# Side-chain changes in a minibinder against a class II aldolase and adducin domain protein

The target is a Class II Aldolase and Adducin domain protein from Eubacteriales, and the sequence used here may represent one domain of it. The binding site combines a face of its N-terminal helix with neighbouring strands and loops.

Target sequence: MYEEFIYRQAVRQTKQDMLKVGVRLAEKGLLIGKGGNYSVRIGENQMLLTASGFCKSEIGEEQISLVDLDGNLLDGLKPAADIRMHLEVYRSMPDIRAIVHSHPPVMTGFAMSNYTFGDFCMPEAMLDIGGIEVTDFSVPTTEEVAQVVHKCIVKNPDVRALILKGHGVLCLSPLDVMDACYKLECLEAVGQAILVTKALGGAYRMTPREIEGVRALLAKK

Starting binder, 63 residues in three helices: MSWAEVEARRKRELIEALAEVEGNPSLSPEEKARAQLQAMIDAAAKGLSLKSIREAWRIAKES

Predicted starting complex, target first:
Amino acid sequence: MYEEFIYRQAVRQTKQDMLKVGVRLAEKGLLIGKGGNYSVRIGENQMLLTASGFCKSEIGEEQISLVDLDGNLLDGLKPAADIRMHLEVYRSMPDIRAIVHSHPPVMTGFAMSNYTFGDFCMPEAMLDIGGIEVTDFSVPTTEEVAQVVHKCIVKNPDVRALILKGHGVLCLSPLDVMDACYKLECLEAVGQAILVTKALGGAYRMTPREIEGVRALLAKK
Amino acid sequence: MSWAEVEARRKRELIEALAEVEGNPSLSPEEKARAQLQAMIDAAAKGLSLKSIREAWRIAKES
């Protein structure tokens, strides 16, 4: 009886946090149209995931579905078409609690390019985001998406942001869905900074001493 | 990290949160009860199993 109350309150609290994500991202122009979806893992084998076909800033709790990690709908409406990448993350990364996916204008532009993040660094933004990987191309909503996501996880088990080539971005948090949301905001800001440096003739080159200072900072994290 | 390791870490975090509330002299008994219930709800929202929450409560009360 007490355990049922705790579980129901946890689910309700989680759904409320998920609704806040939609409002916040839309207010910042990071959630466009009916695109985007987000999920929260609720135990070993289940997640809450936004339903397909809605503007996510305008949903209520009824548009957040309960799904098992085999992809079976347990309660609610048809889940997001992008479910496969959510499942892949949770299956492969037990410590990830929340995922936010959207098509933010600047970073979607980077997803349509061959840019990589190897040489560019904004130290405080990288502390807030974590590891960034760019996937191979996959057709959105297909099984290929899980495959390219899996490759990035194997390559970098500490990845927290994936640039989905030809698609958008996927932000992962071991903390909560608001933290995943903040990572997406930071990622867009990084993209804006990179765009500005490209327009101004490219980013300055860091000295070996500056590089070591940044590496030392990131190692503390 | 395995799910078992994630579960164990979250269980330890809950035990610490429950003990911190219990030892806070600024809280009334009613405030402690509410804060401890909220800590258990927060842990469940993070995905900690109800079994682990029950065990964490037992351990925190014994400390």

In the binder's first helix, W3 lies against target R41, G43, E44 and P94, and V6 against target P94 and D95. From the second helix, L37, M40, I41 and A45 together cover target I6, Q9 and A10, while binder Q38 and D42 hydrogen-bond to target Q13. In the third, L50 meets target E3 and I6, and R54 forms a salt bridge with target E3.

All structures and outcomes described here come from computed models of the complex, not from measurements. Each mutant derives from, and is compared with, the best design so far, called the working design.

## 1. Positions 3 and 44

Changing W to D at position 3 and A to V at position 44 gives a poorer predicted binder. Binder W3 spreads over target R41, G43, E44 and P94, while binder A44 only grazes target I6 and A10. The mutant cannot be placed reliably on the target. Replacing a broad ring with a negative charge near target E44 is a plausible cause, although the valine may also contribute.

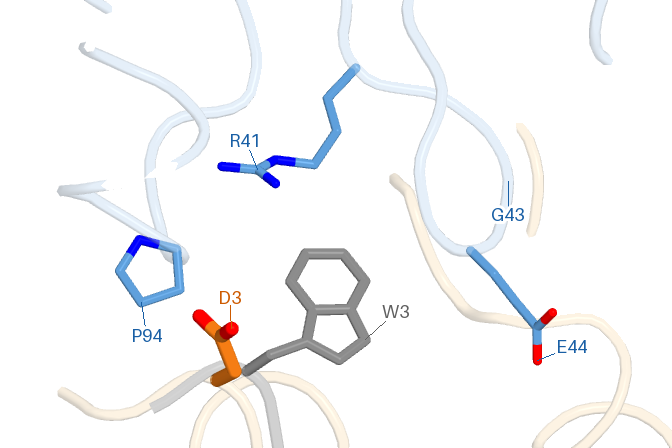
W to D at binder position 3, with the old side chain in gray, the new one in orange, and target R41, G43, E44 and P94 in blue. These views use one predicted model apiece and draw its polar contacts as dashes; the text follows the consensus of the predictions, so the two can differ.

## 2. Positions 40 and 54

With M to W at position 40 and R to Y at position 54, predicted affinity decreases. Tryptophan retains methionine's contact with target I6, but tyrosine gives up the salt bridge to target E3 and finds no stable partner. Binder I41 also loses touch with target I6. The cost may come from the missing charge pair, from the bulky ring disturbing its neighbour, or from both.

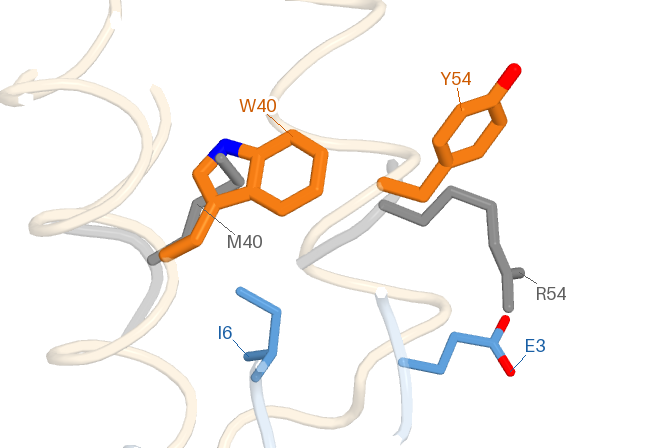
M to W at binder position 40 and R to Y at position 54, with target E3 and I6.

## 3. Position 50

The single change of L to H at position 50 is computed to be unfavorable. Leucine rests on target E3 and I6, whereas histidine meets target E3 and Y7. A polar ring probably compensates poorly for the lost hydrophobic contact with the target's isoleucine.

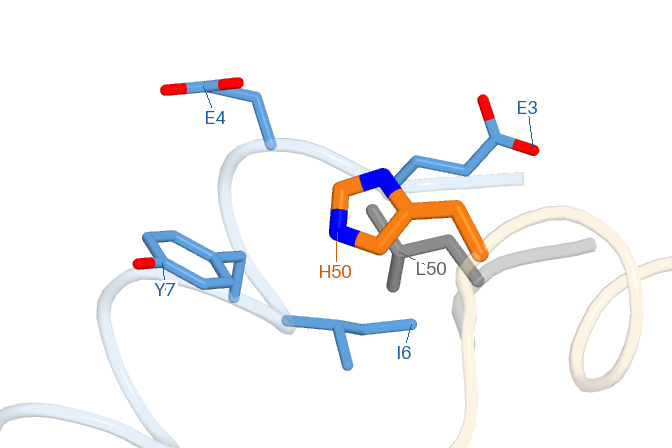
L to H at binder position 50, beside target E3, E4, I6 and Y7.

## 4. Positions 45 and 50

The mutant carrying A to M at position 45 and L to P at position 50 ranks lower. Methionine keeps alanine's contact with target A10 and its backbone hydrogen bond to target R97, and also reaches target Q13. However, binder D42 loses its hydrogen bond to that glutamine, and proline retains target E3 but not I6. New packing of binder R10 on target R97 and binder R54 on target E3 apparently fails to offset these losses.

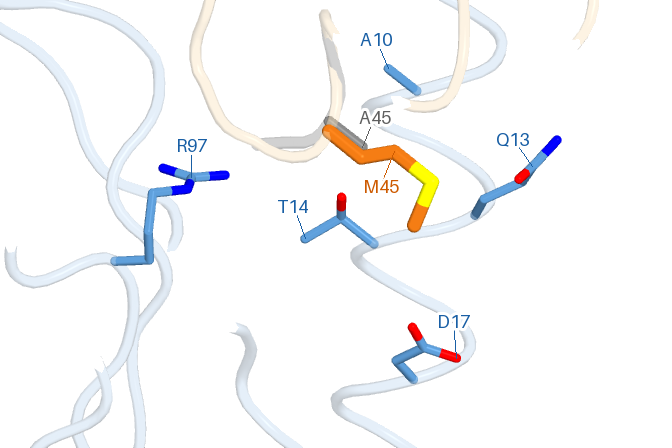
A to M at binder position 45, with target A10, Q13, T14, D17 and R97.

## 5. Positions 1, 39 and 58

When M to S at position 1, A to L at position 39 and R to E at position 58 are combined, predicted affinity increases. Serine, like methionine, only brushes target P94 and D95, and the other two positions have no consistent target contact before or after. The contacts do not explain the gain. All three changes enter the working design.

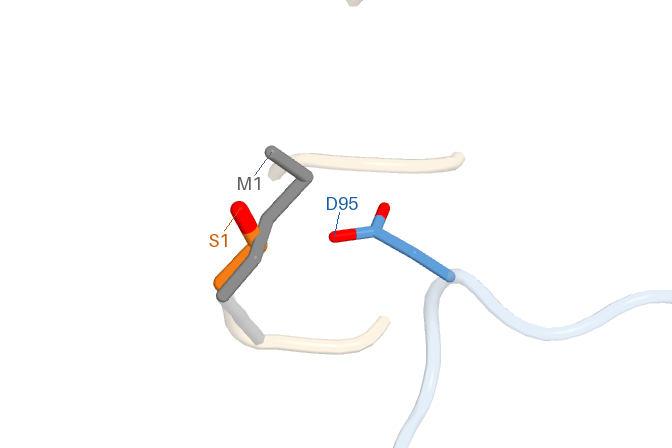
M to S at binder position 1, near target D95.

## 6. Position 44

For A to K at position 44, the predicted effect is positive. Alanine scarcely reaches target I6 and A10, but lysine lies along target I6, Y7 and A10 and hydrogen-bonds to the backbone of target I42. Both parts of lysine seem useful: its hydrocarbon stem can fill space against the helix, while its amino group can donate to a backbone carbonyl. The change is kept.

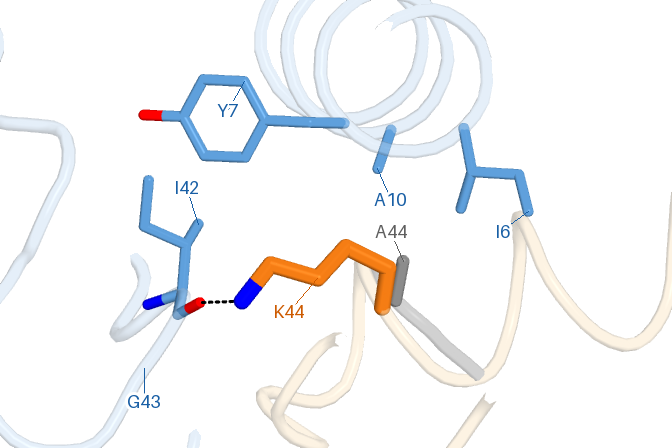
A to K at binder position 44, among target I6, Y7, A10, I42 and G43.

## 7. Positions 10 and 41

Pairing R to P at position 10 with I to Q at position 41 produces a far poorer predicted binder, with no dependable binding geometry. In the working design, R10 touches target R97, and I41 sits on target I6, Q9 and A10. Proline could disrupt the first helix, and glutamine would bring a polar amide into largely hydrophobic packing. Either might account for the result.

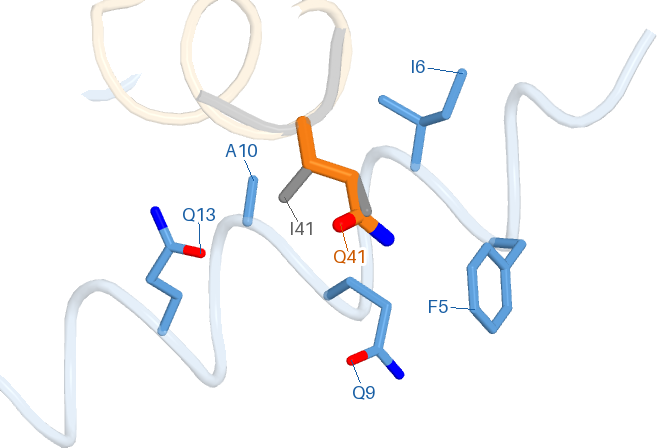
I to Q at binder position 41, laid onto the earlier design's pose beside target F5, I6, Q9, A10 and Q13.

## 8. Positions 47 and 57

With G to W at position 47 and W to E at position 57, the mutant ranks far lower, and its placement is uncertain. Binder G47 occupies a loop skimming target R41, I42, G43 and R97, where tryptophan may lack room or strain the turn. Binder W57 has no persistent target contact, so any harm from glutamate would presumably be indirect, perhaps through the binder's fold.

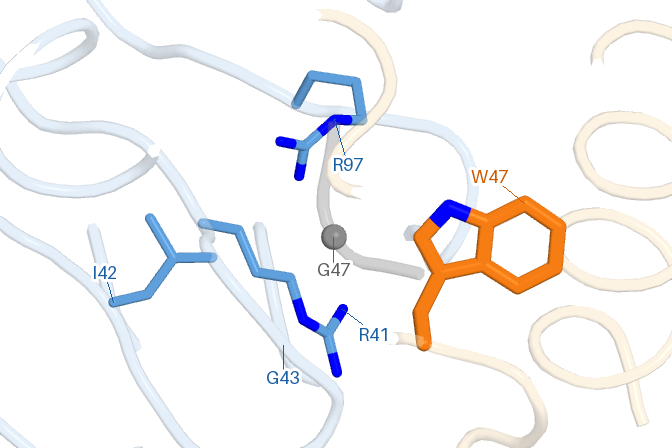
G to W at binder position 47, superimposed on the earlier design's pose with target R41, I42, G43 and R97.

## 9. Positions 2 and 57

Together, S to T at position 2 and W to Y at position 57 are computed to be favorable. Binder position 2 remains in marginal contact with target P94, and position 57 still has no regular partner on the target. These conservative changes leave no clear explanation at the interface. Both are carried forward.

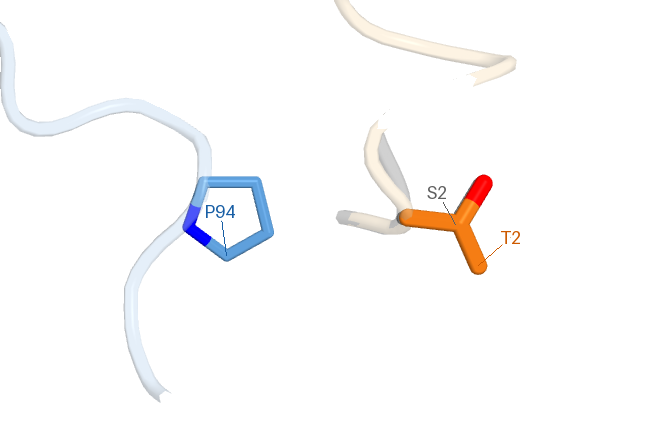
S to T at binder position 2, near target P94.

## 10. Positions 2, 6 and 40

After T to M at position 2, V to R at position 6 and M to S at position 40, predicted affinity decreases sharply, and no reliable complex emerges. Binder T2 is peripheral, but V6 rests on target P94 and D95, and M40 on target I6. Arginine may be too long for valine's space and serine too small and polar to replace methionine, though their effects cannot be separated.

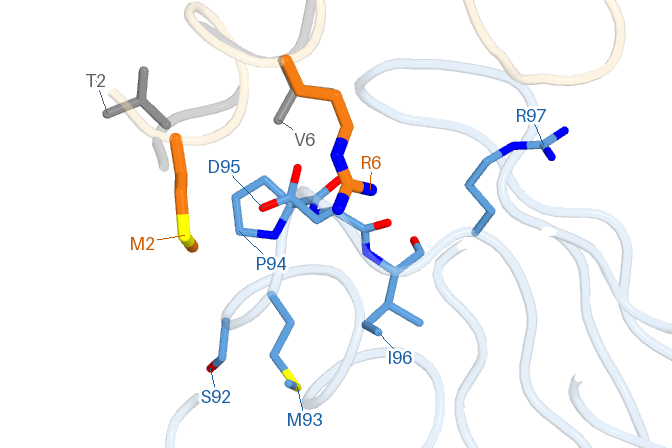
V to R at binder position 6 and T to M at position 2, laid onto the earlier design's pose along target S92 to R97.

## 11. Positions 44 and 54

The predicted effect of K to E at position 44 with R to M at position 54 is strongly negative. The mutant's contacts cannot be established, but the chemistry is suggestive. Glutamate cannot donate lysine's hydrogen bond to the backbone of target I42, and methionine cannot form a salt bridge with target E3. A more negative binder surface may also be repelled by the site's acidic residues.

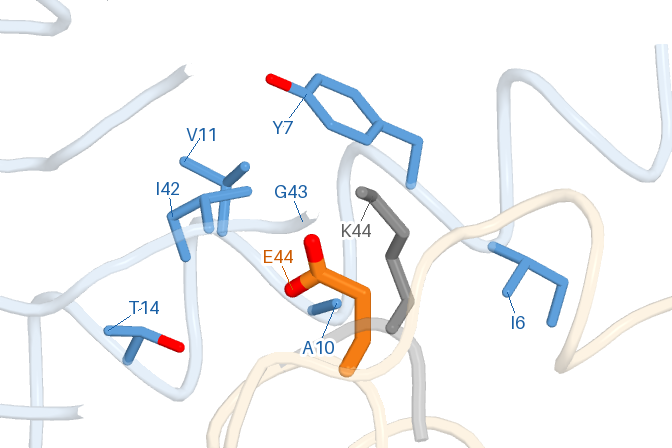
K to E at binder position 44, with target residues including I6, Y7, A10 and I42.

## 12. Positions 10 and 22

Introducing R to L at position 10 and E to Q at position 22 yields a better predicted binder. Binder R10 presses against target R97, bringing positive charges together, whereas leucine is neutral and makes only a glancing contact. Relief of this repulsion is a likely explanation, although position 22, without steady target contact in either form, could contribute. Binder W3 loses its contact with target P94. Both changes join the working design.

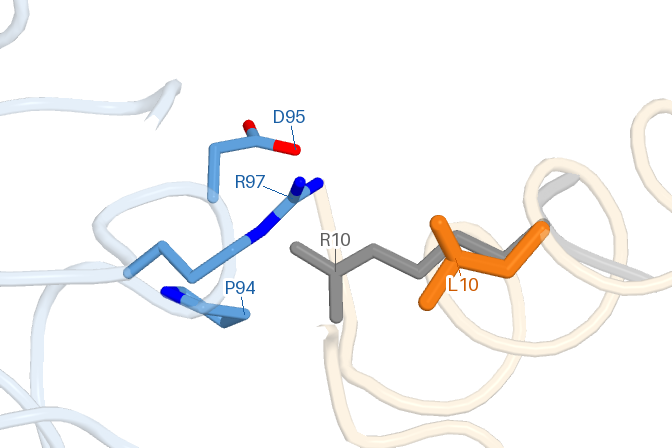
R to L at binder position 10, near target P94, D95 and R97.

## 13. Positions 37 and 46

The combination of L to E at position 37 and K to I at position 46 is computed to be highly unfavorable, leaving the binder without a well-defined position. Binder L37 covers target F5 and I6, a hydrophobic patch where burying a carboxylate should be costly. Binder K46 lies against target R97, a contact that the shorter, branched isoleucine may not reproduce.

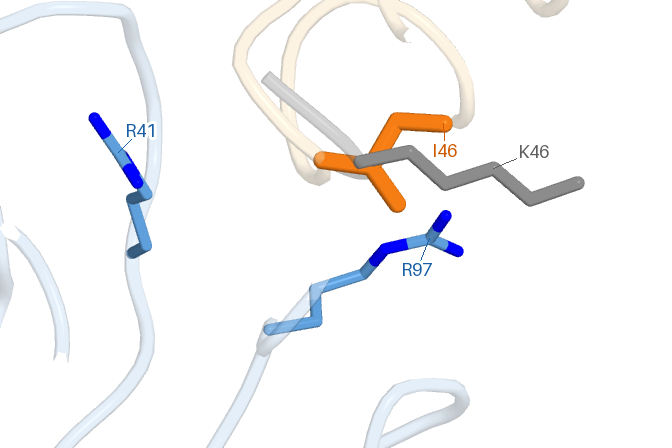
K to I at binder position 46, overlaid on the earlier design's pose with target R41 and R97.

## 14. Positions 6 and 44

A mutant with V to A at position 6 and K to R at position 44 ranks lower. Arginine preserves lysine's packing on target I6, Y7 and A10 and its hydrogen bond to the backbone of target I42. Alanine, however, hardly reaches target P94 and D95. This points to lost valine packing, without excluding a cost from arginine.

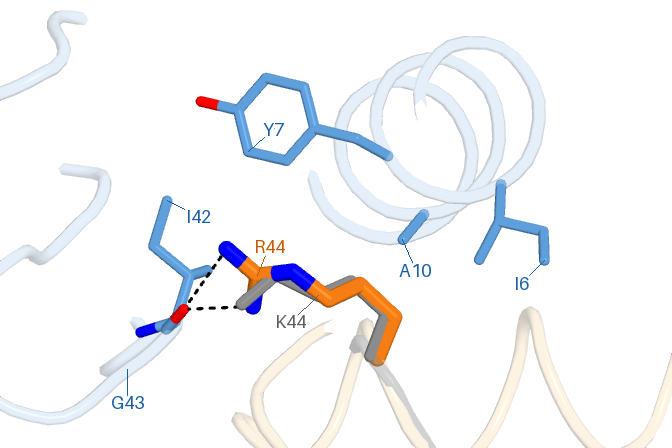
K to R at binder position 44, among target I6, Y7, A10, I42 and G43.

## 15. Positions 45 and 50

When A to M at position 45 and L to P at position 50 are repeated in the current working design, predicted affinity decreases greatly. Methionine keeps target A10, adds target Q13 and gains a backbone hydrogen bond to target R97. As in mutant 4, binder D42 loses its bond to target Q13, and proline loses target I6. The recurrence suggests that methionine crowds the polar pair while proline covers too little surface, but it does not explain the larger penalty.

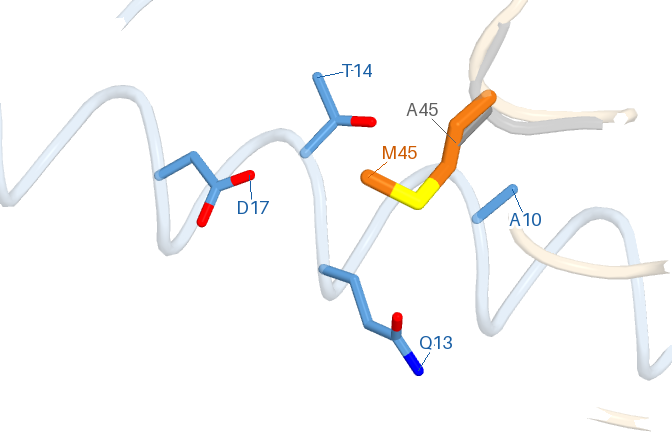
A to M at binder position 45, with target A10, Q13, T14 and D17.

## 16. Position 6

On its own, V to S at position 6 gives a much poorer predicted binder. Serine trades packing on target P94 and D95 for a hydrogen bond to target R97, which also gains contact with binder W3 and loses it with binder K46. The new bond appears to be a poor substitute for a compact hydrophobic fit, consistent with the mutants that place alanine or arginine here.

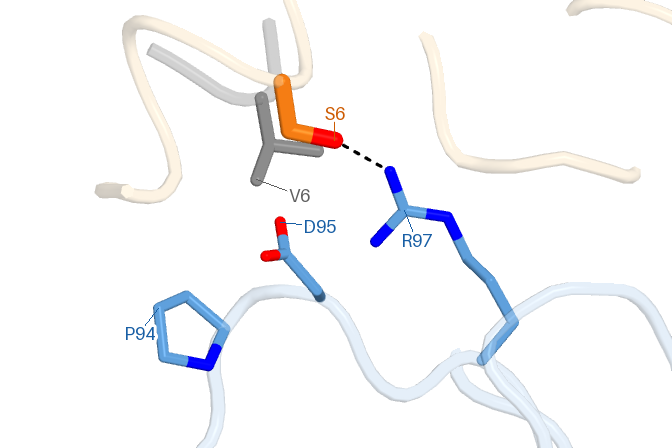
V to S at binder position 6, beside target P94, D95 and R97.

## The final design and what the target favors

The best design is mutant 12, which ranks far higher than the start. It accumulates S1, T2, L10, Q22, L39, K44, Y57 and E58, and its interface is predicted with confidence. In this model, binder S1 hydrogen-bonds to target D95, while binder R9 lies close to the like-charged target R97.

Final sequence: STWAEVEARLKRELIEALAEVQGNPSLSPEEKARAQLQLMIDAKAKGLSLKSIREAYEIAKES

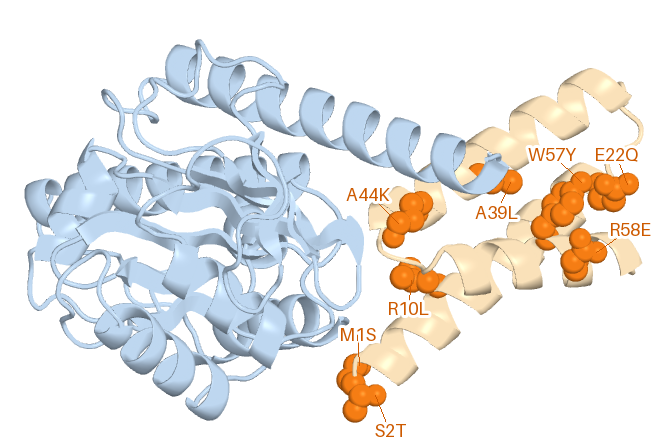
The final complex, with the target in pale blue, the binder in pale orange, and side chains that differ from the start as orange spheres.

The predictions favor hydrophobic coverage of the target helix around I6 and A10, supplied by binder L37, M40, I41, A45 and L50. Polar partners border this patch: binder Q38 and D42 for target Q13, and a positive residue at position 54 for target E3. At position 44, the only site of an isolated gain, they favor lysine, which both packs on the helix and donates to the backbone of target I42. On the adjoining surface, they favor a broad aromatic at binder position 3, a compact hydrophobic residue at position 6, and probably an uncharged, helix-compatible residue at position 10.

The clearest choices to avoid are serine at binder position 6 and histidine at position 50, each of which gains a contact but sacrifices existing packing. With less certainty, the combined changes argue against acidic residues at positions 3, 37 and 44, polar residues at 40 and 41, extra bulk at 40, 45 and 47, loss of the charge at 54, and proline in the helices.